Design review: a minibinder against ribosomal protein uL10

The target was large ribosomal subunit protein uL10 from Alphaproteobacteria.

Target sequence: MDRAQKAAMVEWIGGVFDKNAVVVVANGGLSVAEMSELRGELRKAGANMKVVKNRLARIAISGKPSEKIADLFRGPTAIAYSEDPVAAAKAVDSYAKKNPKLAILGGAMGEETLDDAGVKALAAMPSREELLASIVQTIMSPAANLVGAVTAPGAQIAGVLETLEKREAA

Starting binder sequence: SEEIEKKIRKKFKRMARENVDKLLDKERKIFREVFKKSGAKRKFLDRFIKKLKEELYKEIVEKYAPEFIERVMKAVEKARKKSS

Structure prediction before any mutation:
């Protein structure tokens, strides 16, 4: 990797930390098949993974709030990242429970840094998809929410009925 | 009917805002104790919950408002027929 390529990589890594929630993991000897499986699970969750040179990662976060985790970049490491605050953490934590070769080292989200326990706590939160499904089920339930919308107090529903009656009478 | 649909959409947005906030405020309470043990700052939890609220609200309105409007319009027409 020449000097221009290293500079571009540093800039890219910095951009990842600026825009994403980032989890730093240690690769304790995952096979090609295991790594492929992990990447697939991350993509399914809306996350990505990149193996980066530790020195370039340390340079990229130098001077940023995330600089506090620079020491995590020792040995065979990678970053898992997602715009969704929990997606990378959940996918990584789920895989690490099945395969001890993957270890969570810590993470960063904007100005906040997390140790491995903090990343695991973040991963325990319900997924975005689970929260969405719960809320939609509540609002869209035919028995609960359609009745509420039709019988809600105030002019909204009465006004709708009155408007329809006036148009038919004309 | 476009005026009627706008009123129904406004009600849906209010319901979405209320339910998103209620659920995520409940989740905030559950995770506060866990984050205390990890040393994570309260400001991080607050920013995280706020961002998630806005993202969920936007997605719910965008994806589900049209179906909700259709269902309410159907129910209103059914009620009008029964009252006549």
């Amino acid at each position: 990797m020449d000097r221009a390529q290293k500079a571009a990589m540093v800039e890219w890594i910095g951009g990842v930390f600026d825009k994403n929630a980032v989890v730093v993991v240690a690769n304790g000897g995952l096979s090609v098949a295991e790594m492929s499986e992990l990447r697939g699970e991350l993509r399914k969750a809306g996350a990505n993974m990149k193996v980066v040179k530790n020195r370039l990662a340390r340079i990229a976060i130098s001077g940023k709030p995330s600089e506090k985790i620079a020491d995590l970049f020792r040995g065979p490491t990678a970053i898992a990242y997602s715009e969704d605050p929990v997606a990378a953490a959940k996918a990584v934590d789920s895989y690490a429970k099945k395969n001890p070769k993957l270890a969570i080292l810590g993470g960063a989200m904007g100005e906040e840094t997390l140790d491995d326990a903090g990343v695991k706590a973040l991963a325990a939160m319900p997924s975005r998809e689970e929260l969405l499904a719960s809320i939609v089920q509540t609002i869209m339930s035919p028995a609960a929410n359609l009745v509420g919308a039709v019988t809600a107090p105030g002019a909204q529903i009465a006004g709708v009925l009155e408007t329809l009656e006036k148009r038919e009478a004309a | 009917s476009e005026e009627i649909e706008k009123k129904i959409r406004k009600k849906f947005k209010r319901m979405a805002r209320e339910n998103v906030d209620k659920l995520l405020d409940k989740e905030r309470k559950i995770f506060r104790e866990v984050f205390k043990k990890s040393g994570a700052k309260r400001k991080f939890l607050d920013r995280f919950i706020k961002k998630l609220k806005e993202e969920l609200y936007k997605e719910i309105v965008e994806k589900y408002a049209p179906e909700f409007i259709e269902r309410v319009m159907k129910a209103v027409e059914k009620a009008r027929k029964k009252s006549s």

Nothing was measured in the lab, so every structure and every effect described here is a computed prediction.

Round 1 made the change Phe31Leu in the binder's first helix, and the predicted affinity exceeded that of the starting design. Phe31 had rested against the target's Met125, in a loop, whereas Leu31 lay against the target's helical Ala121. Leucine kept the position hydrophobic with less bulk than the aromatic ring, which may have let it sit more comfortably against the helix. Elsewhere, the binder's Leu56 gained a contact with the target's Arg128. This variant became the template, the best design so far, on which the next change was made.

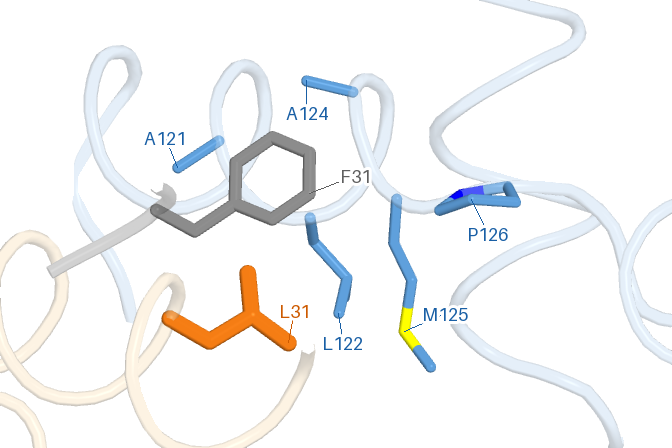
Phe31Leu, with the old side chain in gray, the new one in orange, and target residues including Ala121, Leu122 and Met125 in blue. These views use one predicted model apiece and draw its polar contacts as dashes; some don't hold up in repeat predictions, and the text doesn't count them.

After Phe44Leu in round 2, the binder showed a predicted loss in affinity relative to the template. Phe44, near the start of the second helix, had touched both Met109 and Glu112 on the target's strands. Leu44 kept Met109 but no longer met Glu112. Both side chains are hydrophobic, so the cost may have come from the fit of the branched leucine and the missing Glu112 contact. The change was dropped.

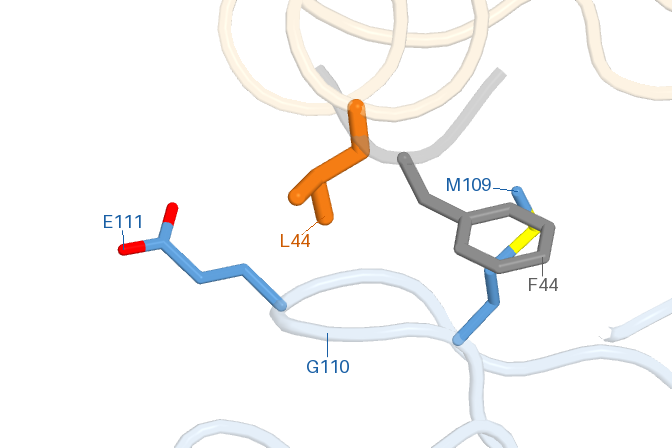
Phe44Leu near target Met109, Gly110 and Glu111, with the old binder overlaid on the new pose.

The Ser83Gln variant of round 3 was expected to bind the target about as well as the template. Ser83, at the far end of the second helix, had made no lasting contact. The longer glutamine reached the target's backbone and hydrogen bonded at Thr151 and Ala152. Such bonds compete with water and restrain a flexible side chain, which may explain why they brought no advantage. Serine stayed.

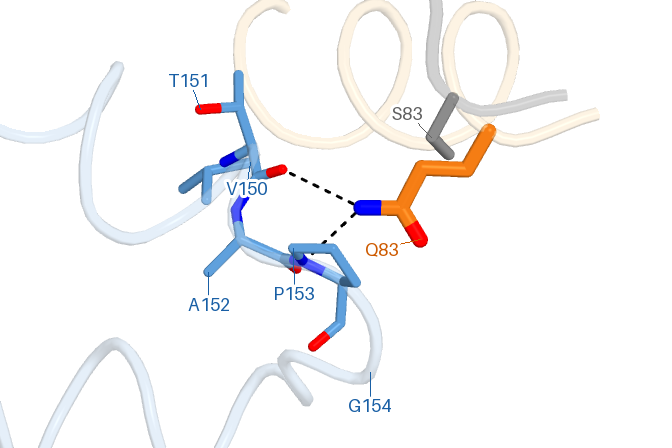
Ser83Gln beside the target stretch from Val150 to Gly154.

Round 4 put Arg80Leu into the second helix, giving a binder predicted to be on par with the template. Neither arginine nor leucine held a consistent contact with the target. The new hydrophobic side chain apparently had no partner to be buried against, and it was not kept.

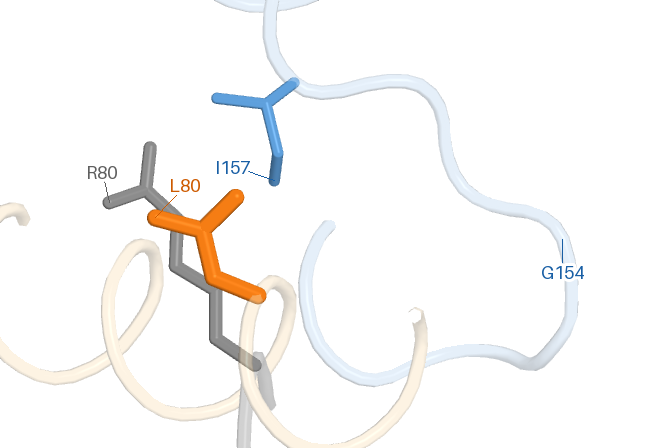
Arg80Leu with target Gly154 and Ile157.

In round 5, the computed affinity with Arg71Val roughly equalled that of the template. Arg71, in the second helix, had leaned on the target's Met140, while Val71 touched the target's Ala143 instead. The stem of an arginine can serve as a nonpolar surface, so this may have been an even trade of one packing contact for another. The template retained arginine.

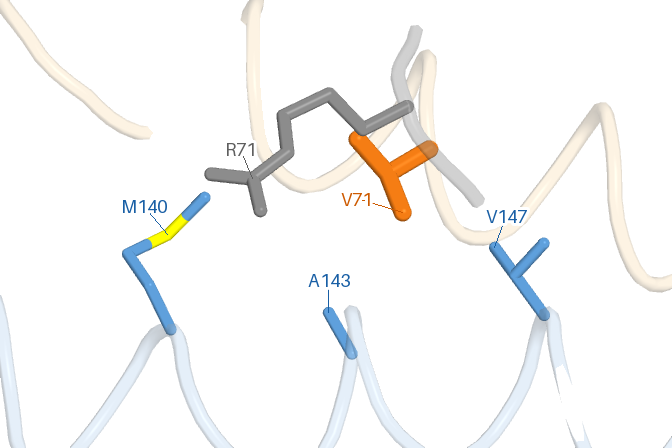
Arg71Val with target Met140, Ala143 and Val147.

After Ala79Leu in round 6, the modelled affinity stayed about level with the template's. Ala79, late in the second helix, had touched the target's Val150. Leucine kept that contact and extended to the target's Ala155, and the binder's Leu52 also met the target's Arg128. The added packing brought no evident benefit, for reasons the contacts did not reveal, and the change was set aside.

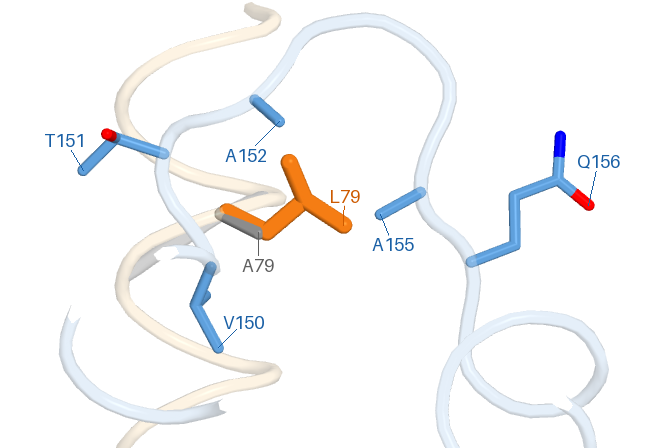
Ala79Leu near target Val150, Thr151 and Ala155, with the old binder overlaid on the new pose.

The Ala75Lys variant of round 7 was predicted to bind about as tightly as the template. Ala75, a turn earlier on the same helix, had only grazed the target's Val150, and lysine lay against the target's Val147. Its carbon chain can cover a nonpolar residue while the charged tip stays in water, which probably made it tolerable. Alanine was retained.

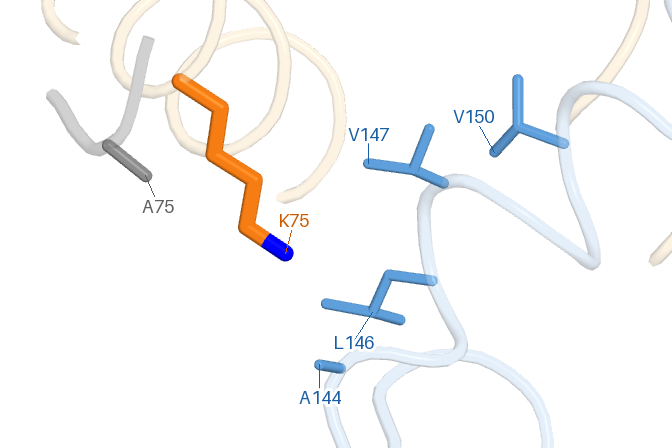
Ala75Lys with target Ala144, Leu146, Val147 and Val150.

Round 8 tried Ala79Lys, and the prediction was again a binder comparable to the template. In place of alanine's contact with the target's Val150, lysine lay along the target's Thr151 and Ala152 and hydrogen bonded to the Thr151 backbone. As with Gln83, a new bond to this stretch of backbone did not improve the design, and the change was not carried forward.

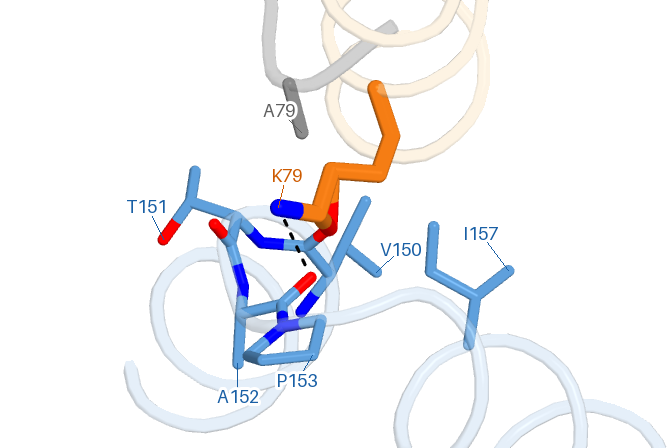
Ala79Lys with target residues including Val150, Thr151 and Ala152.

In round 9, the predicted affinity conferred by Ala79Asp about matched that of the template. The short, charged aspartate gave up the contact with the target's Val150 and found no stable replacement. Since neither adding nor removing contacts here had mattered, position 79 seemed to contribute little. The template was left as it was.

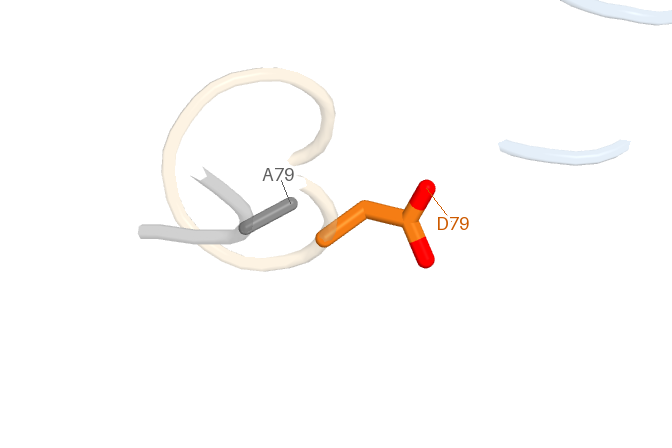
Ala79Asp, with the old binder overlaid on the new pose and no target residue near enough to be drawn.

After Phe44Ala in round 10, the binder showed a predicted gain in affinity over the template. Despite its size, Ala44 touched the target's Met109 and Glu112, just as phenylalanine had, and the binder shifted its pose. Its Val34 gained a contact with the target's Ala117, its Phe35 reached the target's Met109, and the backbone of its Lys41 hydrogen bonded to Glu112.

A plausible reading was that the small side chain let this end of the binder settle closer to the target. Leucine in round 2 may have been too bulky to allow that move while lacking the ring's reach to Glu112. The result for the medium side chain had thus been a poor guide to the small one. Phe44Ala joined Phe31Leu in the template.

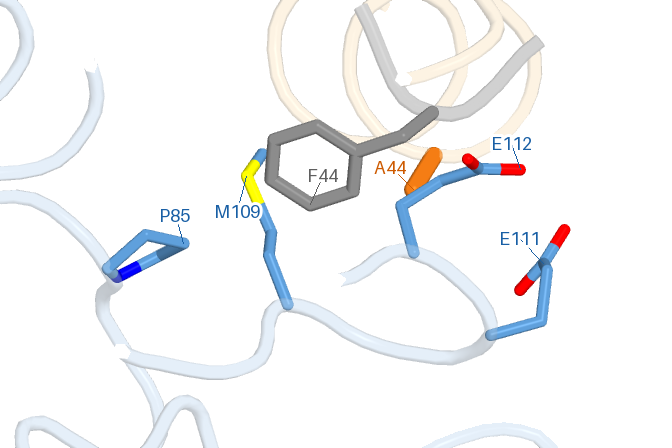
Phe44Ala with target Pro85, Met109, Glu111 and Glu112.

The Arg42Gly variant of round 11 was expected to bind more tightly than this new template. Arg42, in the loop joining the binder's helices, had had no regular partner on the target. Gly42 hydrogen bonded through its backbone to the target's Glu112, and the backbones of the binder's Lys43 and Ala44 now did the same, although Lys41 lost its packing against that residue.

Glycine can adopt backbone angles that are costly for other residues, and it may have let the turn wrap around the glutamate. Backbone amides at the start of a helix lack partners within that helix, so they suit an acidic group well. Arg42Gly was carried into the template.

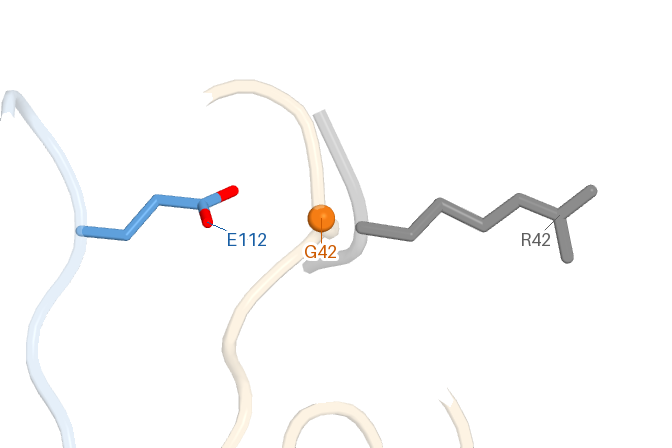
Arg42Gly beside target Glu112.

Round 12 introduced Lys43Arg at the start of the second helix, for a binder computed to be on par with the template. Both residues hydrogen bonded to the target's Glu112 through the backbone, an interaction that exchanging one long, positive side chain for another had little reason to alter. Lysine stayed.

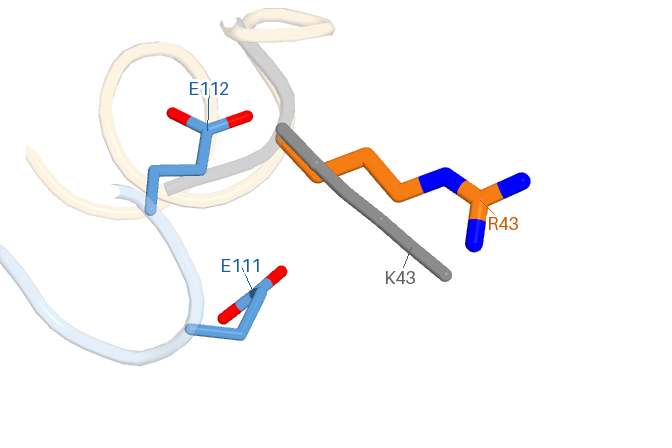
Lys43Arg with target Glu111 and Glu112.

Round 13 repeated Ala79Lys on the updated template, and the predicted affinity was again about equal. Lysine exchanged the contact with the target's Val150 for one with the target's Thr151. Far from the change, the backbone bond from the binder's Ala44 to the target's Glu112 disappeared without evident cost. The change was not kept.

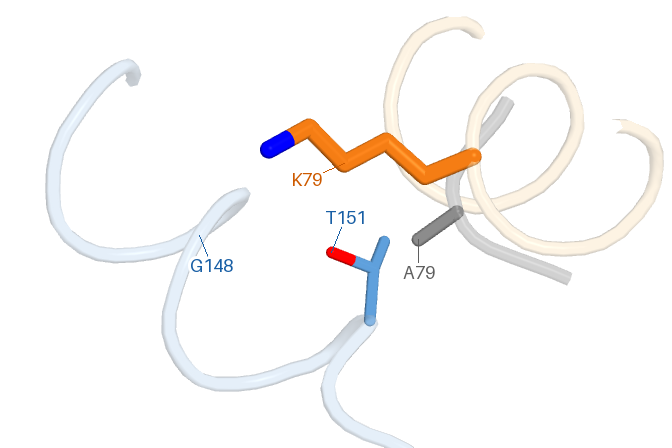
Ala79Lys near target Gly148 and Thr151, with the old binder overlaid on the new pose.

After Phe35Leu in round 14, the binder showed near parity with the template in modelled affinity. Phe35, in the first helix, had spanned the target's Met109, Leu114, Gly118 and Leu122, of which leucine kept only Gly118. The binder's Val34 also lost the target's Ala117, while its Leu45 came against Met109. That new contact may have offered some compensation, but the contacts did not fully explain the tolerance. Phenylalanine was retained.

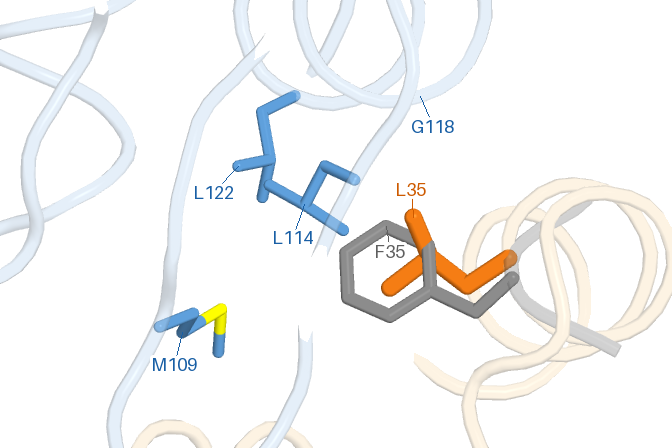
Phe35Leu with target Met109, Leu114, Gly118 and Leu122.

The Ile4Met variant of round 15 was predicted to bind about as well as the template. Ile4, early in the first helix, had only brushed the target's Ile157, and methionine made no persistent contact. The bond from the binder's Ala44 backbone to the target's Glu112 was lost again, suggesting that this particular bond was dispensable. The change was dropped.

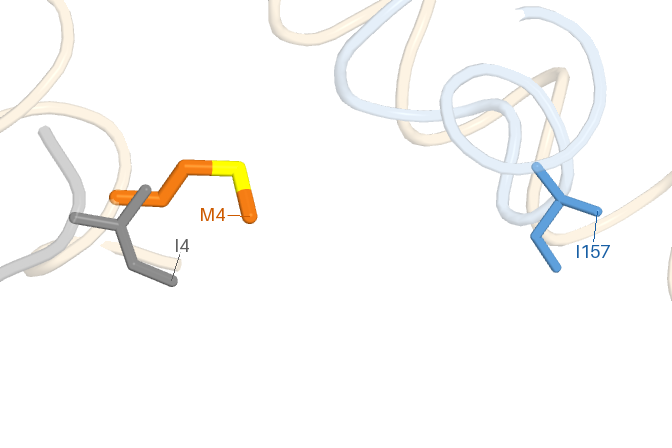
Ile4Met with target Ile157.

The best design of the series was the round 11 variant, combining Phe31Leu, Arg42Gly and Phe44Ala. It was predicted to bind far better than the starting design, and its interface was modelled with confidence.

Final binder sequence: SEEIEKKIRKKFKRMARENVDKLLDKERKILREVFKKSGAKGKALDRFIKKLKEELYKEIVEKYAPEFIERVMKAVEKARKKSS

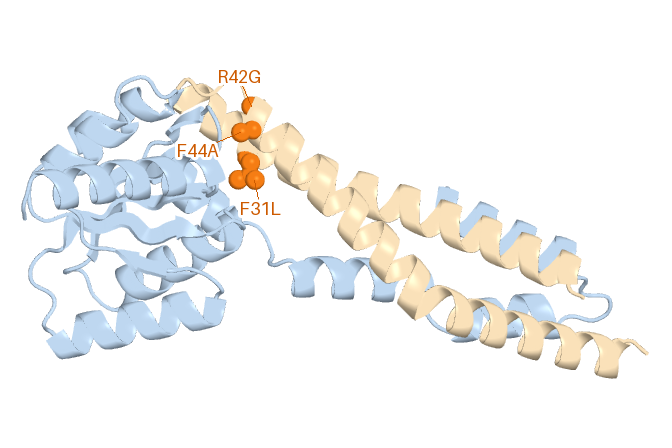
The whole final complex, with the target in pale blue, the binder in pale orange, and the side chains that differ from the start as orange spheres.

Overall, the predictions favored a binder that covered the target's hydrophobic helical surface. The binder's Phe12, Met15, Asn19, Val20, Leu23 and Leu24 lay along the target's Leu131, Ile135 and Ile139. From the second helix, Leu56, Ile60, Tyr64 and Phe68 covered the target from Leu131 to Met140, and Glu59 formed a salt bridge with the target's Arg128. The binder's Arg47 made another with the target's Glu111. These positions were never varied, so the case for mostly nonpolar side chains flanked by complementary charges rested on the modelled contacts alone.

Among the positions tested, the gains lay around the turn between the binder's helices. The predictions favored leucine at 31 against the target's Ala121 and Leu122, a small alanine at 44 against Met109 and Glu112, and glycine at 42, tested only alongside Ala44, in a loop that offered its backbone to Glu112. Position 35 accepted phenylalanine or leucine, and position 43 lysine or arginine. The substitution to avoid was leucine at 44, and the changes tried at 4, 71, 75, 79, 80 and 83 offered no predicted advantage, even when they added contacts.